Client: The target is the archaeal prefoldin subunit alpha: MATNQEQFEVLAAEANYHQRYAQDIQNQMQALNQVEAEMDRTLQALASLKDGKSSMFNIGSGVFVRGELKQVNRLMLNVGANVMVEKDPAGATEFLNEKKKELADARQELLQSMHAISSRLKEIDDEARRILKSERRE

The starting nanobody, numbered sequentially along its chain, is: EVQLQASGGGLVQAGGSLRLSCAASRSFLLIKTMGWYRQAPGKQRELVASISKKGSTNYPDSVKGRFAISRDNAENTVYLQMNSLKPEDTAVYYCNTDTYVGEEFWGQGTQVTVSS

Consultant: Every structure and change in binding discussed here comes from computation, and none from measurement.

Client: The first candidate combines F28L, L29R and Y100L. In CDR1, F28 rests on target Q28, while L29 lies against target I25 and L110 and makes a backbone hydrogen bond with target Q28. In CDR3, Y100 covers target E102, L103 and A106.

Consultant: The combination is predicted to be deleterious, and the binder cannot be placed reliably. Losing two rings and putting a charge on a hydrophobic patch could each contribute.

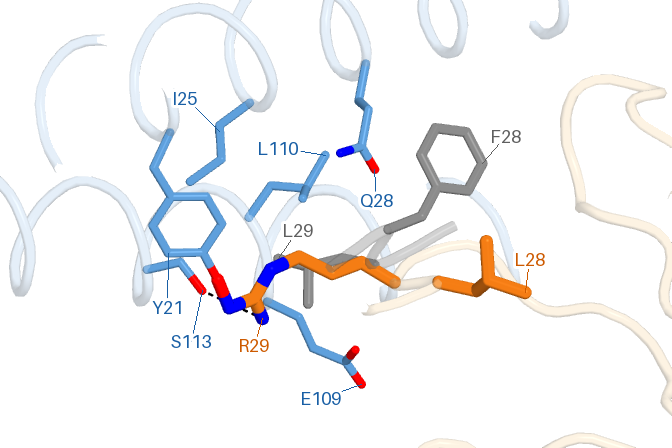
L29R and F28L near target I25, Q28 and L110, with old side chains gray, new ones orange and target residues blue. Only one of the repeated predictions is pictured each time, with dashes for its possible hydrogen bonds; only those that persist from model to model count as bonds in the text.

Client: What about F28S and L29P with V101L? V101, in CDR3, touches target A31, L32 and V35.

Consultant: Predicted affinity falls, and the binding position is uncertain. Serine offers little surface and proline constrains the backbone, but the three effects cannot be separated.

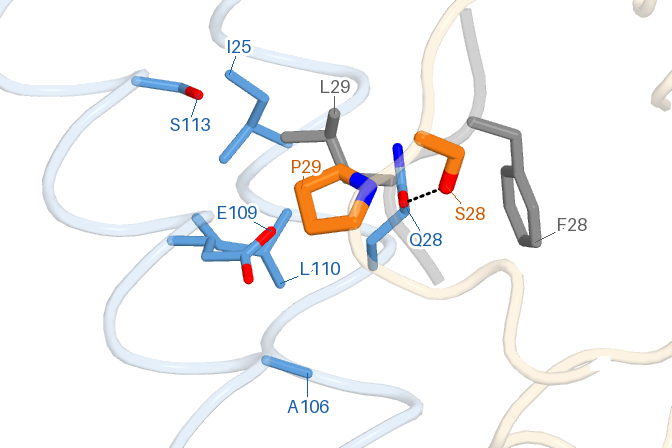
L29P and F28S beside target I25, Q28 and L110.

Client: And V101R alone, against those same three target residues?

Consultant: That is predicted to be strongly deleterious, with no dependable arrangement for the complex. A long, charged side chain probably suits this nonpolar stretch of helix poorly.

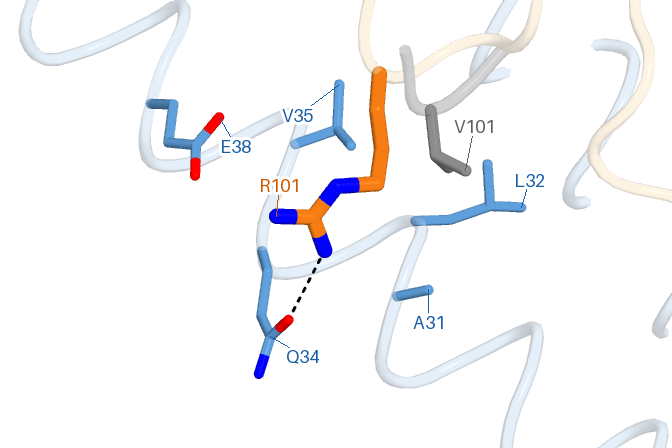
V101R with target A31, L32 and V35.

Client: E103D shortens a CDR3 residue that makes no consistent contact with the target.

Consultant: It is predicted to be neutral, so the starting design remains the baseline. D103 also stays clear of the target, which may be why. A salt bridge appears between binder K32 and target E102, without an evident payoff.

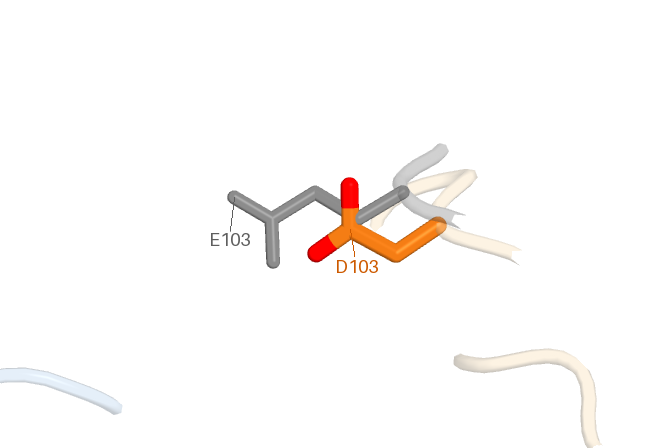
E103D, with no target residue near enough to draw.

Client: D98E lengthens another CDR3 acid that lacks a regular partner on the target.

Consultant: Predicted affinity rises, and this becomes the baseline. E98 just grazes target G80 and A81. In CDR1, R26 trades its salt bridge with target D24 for a backbone hydrogen bond with target Y21, while binder S27 now leans on Y21 and hydrogen-bonds to D24. The benefit may owe as much to that rearrangement as to the extra reach.

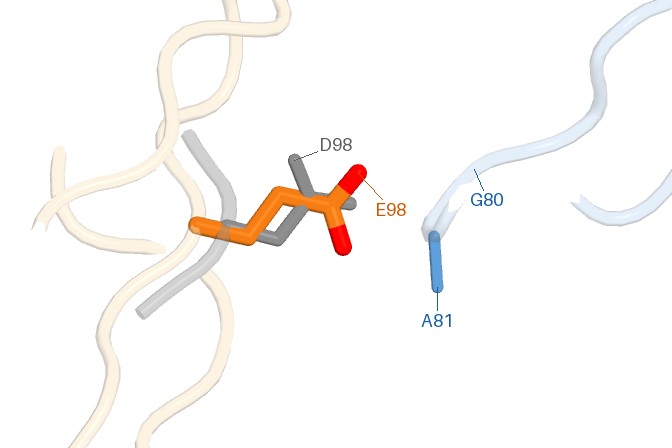
D98E next to target G80 and A81.

Client: F28Y adds a hydroxyl to the ring resting on target Q28.

Consultant: The predicted effect is positive, so Y28 joins E98 in the baseline. The ring still lies against target Q28. A hydroxyl may suit these polar surroundings, but no new contact accounts for the gain.

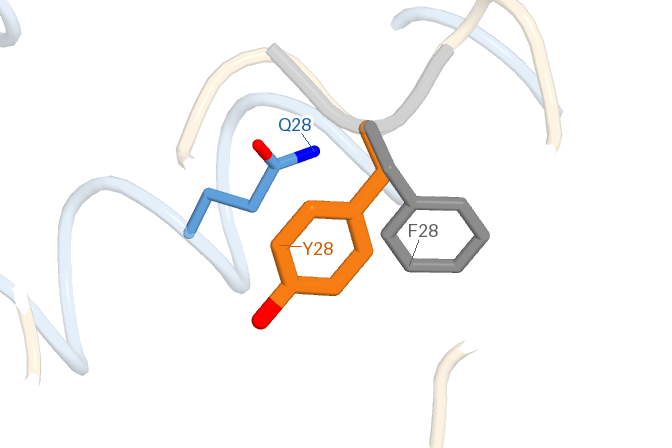
F28Y against target Q28.

Client: How does L30M fare? This CDR1 leucine touches target Q28 and L32, with a backbone hydrogen bond to the former.

Consultant: It is inferior to the baseline by the score. Methionine keeps those contacts and also reaches target L110, so touching more is not enough. Its greater flexibility may carry a cost.

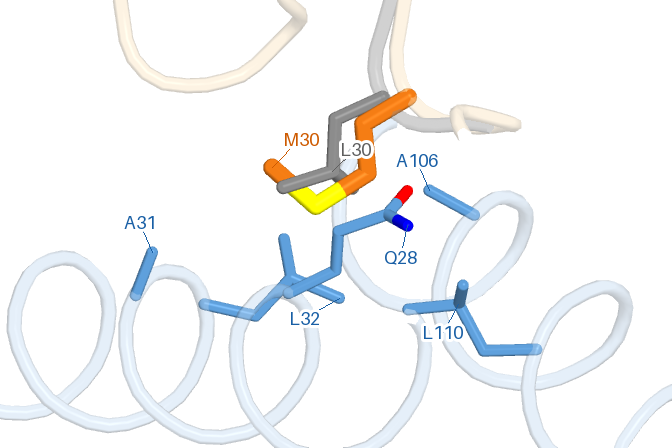
L30M among target Q28, L32 and L110.

Client: Next come L30Q, E98D and V101Y together. L30 sits as just described, E98 brushes target G80 and A81, and V101 now touches target L32 and V35.

Consultant: Predicted affinity falls sharply, and no trustworthy pose emerges. The candidate undoes the favorable D98E and puts polar or bulky groups where two aliphatic residues met target L32, so there are several possible causes.

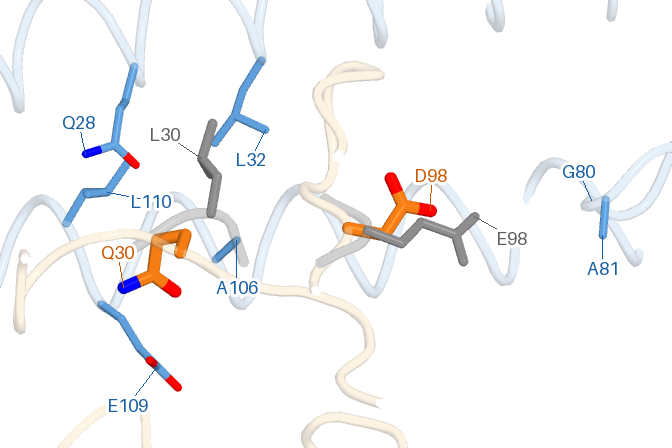
L30Q and E98D with target Q28, L32, G80 and A81.

Client: What if V101H alone replaces the valine against target L32 and V35?

Consultant: The predicted effect is strongly negative, leaving the binder's placement unresolved. As with arginine, a larger, more polar side chain seems mismatched to this hydrophobic spot.

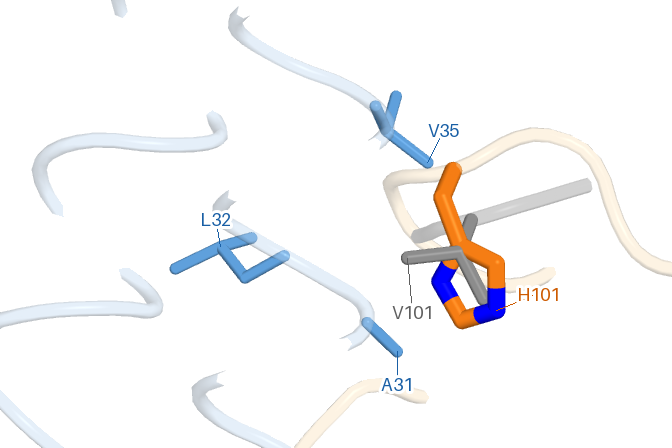
V101H beside target A31, L32 and V35.

Client: Consider R26L, L30F and K53N. R26 has its backbone hydrogen bond with target Y21, L30 meets target Q28 and L32, and K53 in CDR2 forms a salt bridge with target E109.

Consultant: This candidate is far inferior by the score and has no convincing docked position. Asparagine cannot keep the salt bridge and phenylalanine may crowd the interface, though no one mutation can be blamed.

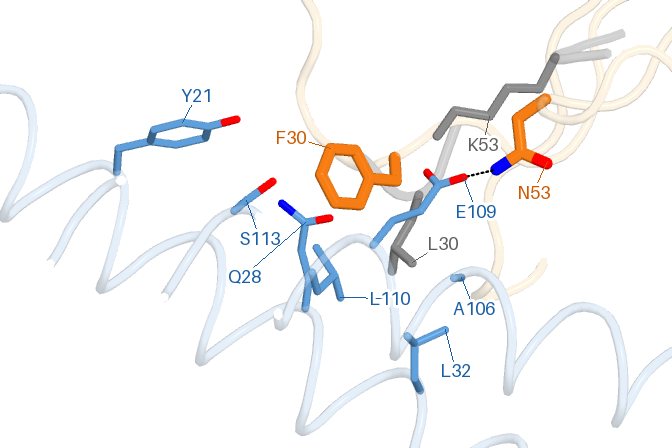
L30F and K53N near target Q28, L32 and E109.

Client: V101P is another substitution for the valine on target L32 and V35.

Consultant: It is predicted to be deleterious, though less so than arginine or histidine. Proline keeps target L32 but loses V35, and binder L30 loses its backbone hydrogen bond with target Q28. The ring is nonpolar, but probably too compact and rigid to cover the patch.

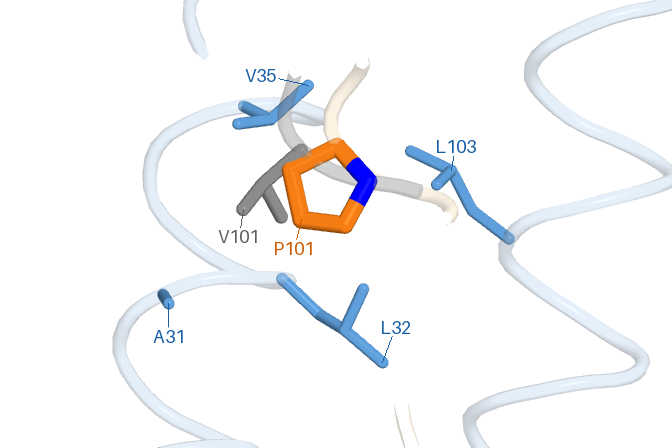
V101P with target L32 and V35.

Client: Y28L swaps the ring on target Q28 for an aliphatic side chain.

Consultant: Predicted affinity falls steeply, and the model cannot settle on a pose. Since phenylalanine and tyrosine both fit, this position seems to need a flat aromatic face rather than hydrophobicity alone.

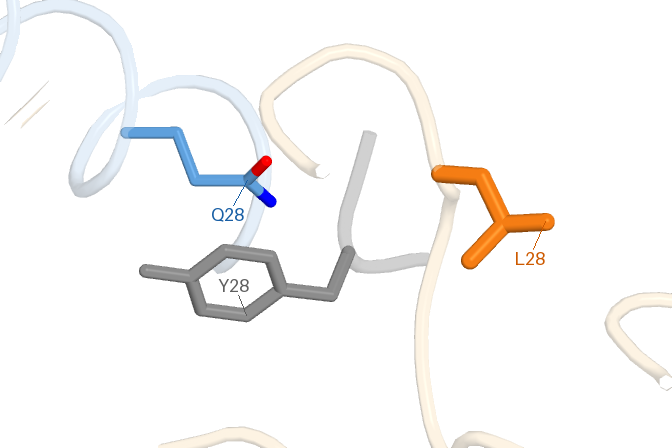
Y28L by target Q28, with the variant laid onto the earlier design's pose.

Client: Now T33I, V101I and E103D. Neither T33 in CDR1 nor E103 regularly meets the target, while V101 touches target L32 and V35.

Consultant: The set is predicted to be beneficial, and all three enter the baseline. I101 keeps both contacts, while I33 and D103 make no lasting ones. Isoleucine may fill the patch better while keeping valine's branching. E103D was neutral alone in the starting design, but neither isoleucine is isolated, so the credit stays with the set.

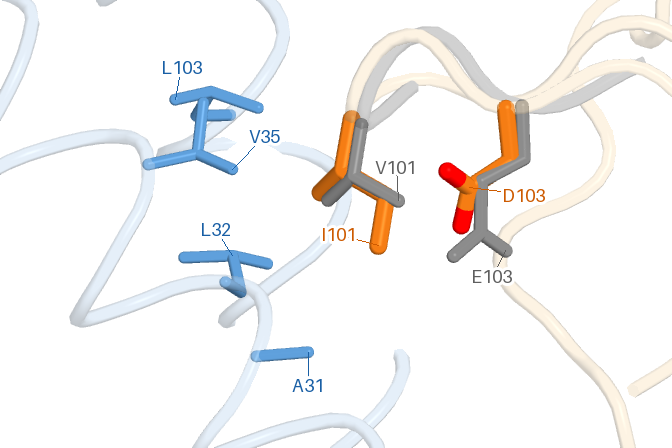
V101I and E103D, shown with target L32 and V35.

Client: What does K32Y do? In the baseline, this CDR1 lysine forms a salt bridge with target E102 but also sits near the like charge of target K99.

Consultant: Its predicted effect is negative. The pose shifts, with Y32 lying against target K99 and hydrogen-bonding to the backbone of target V79. Binder L30, I33 and L47 gain contacts with target L32, G80 and A81, respectively. However, the salt bridge goes, as do the links from binder R26 to target Y21 and binder S27 to target D24. Those losses apparently outweigh the new contacts and any relief from repulsion.

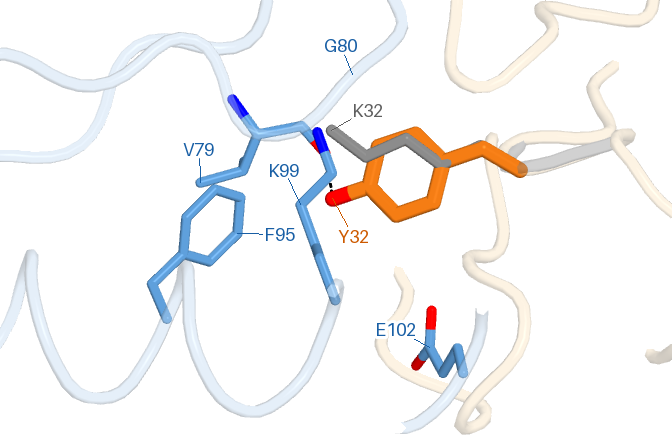
K32Y near target V79, K99 and E102, with the old binder laid onto the new pose.

Client: And R26H, K32V and Y100I? R26 bonds through backbone with target Y21, K32 pairs with target E102, and Y100 lies over target E102 and A106.

Consultant: Predicted affinity falls a long way. H26 and V32 disengage from the target, and I100 touches target E102 and L103 but not A106. Binder E98 gains a hydrogen bond to the backbone of target A81, and binder L30 gains target L32 but loses its backbone bond with target Q28. Weakening several anchors at once is a plausible cause, though their shares are unknown.

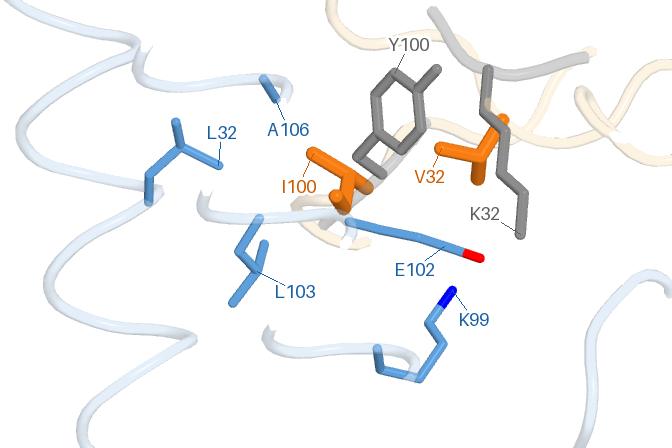
Y100I and K32V with target K99, E102, L103 and A106.

Client: Which design is best overall?

Consultant: The one carrying F28Y, T33I, D98E, V101I and E103D. It is far superior to the start by the score, and its modelled interface is moderately confident: EVQLQASGGGLVQAGGSLRLSCAASRSYLLIKIMGWYRQAPGKQRELVASISKKGSTNYPDSVKGRFAISRDNAENTVYLQMNSLKPEDTAVYYCNTETYIGDEFWGQGTQVTVSS

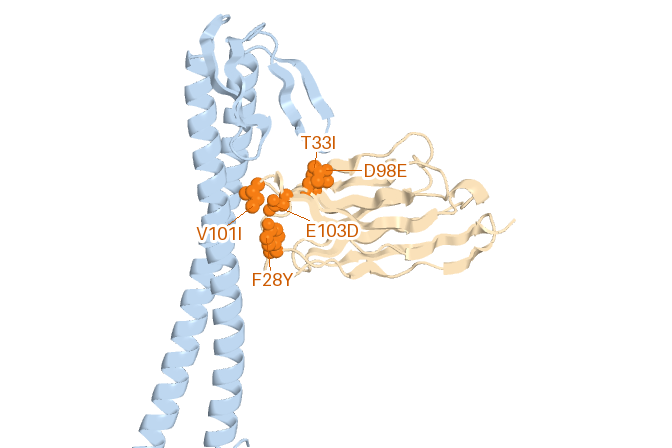
The whole final complex, with the target pale blue, the binder pale orange and side chains that differ from the start as orange spheres.

Client: So what does this target want from a binder?

Consultant: The predictions favor CDR1 and CDR3 lying against its helices. In CDR1, R26 and S27 hydrogen-bond with target Y21 and D24. Binder position 28 needs an aromatic ring, preferably tyrosine, on target Q28. Leucines at 29 and 30 cover target I25, Q28 and L110 and add backbone hydrogen bonds.

In CDR3, the predictions favor valine or isoleucine at 101 against target L32 and V35, and glutamate over aspartate at 98. Binder K32 and K53 pair with target E102 and E109, and binder Y100 covers target E102 and A106. All three look worth keeping, though only K32 is varied on its own.

The predictions argue against charged, polar or proline residues at binder position 101, leucine at 28, methionine at 30 and tyrosine at 32. They also caution against counting on added contacts, especially when these displace CDR1's hydrogen bonds.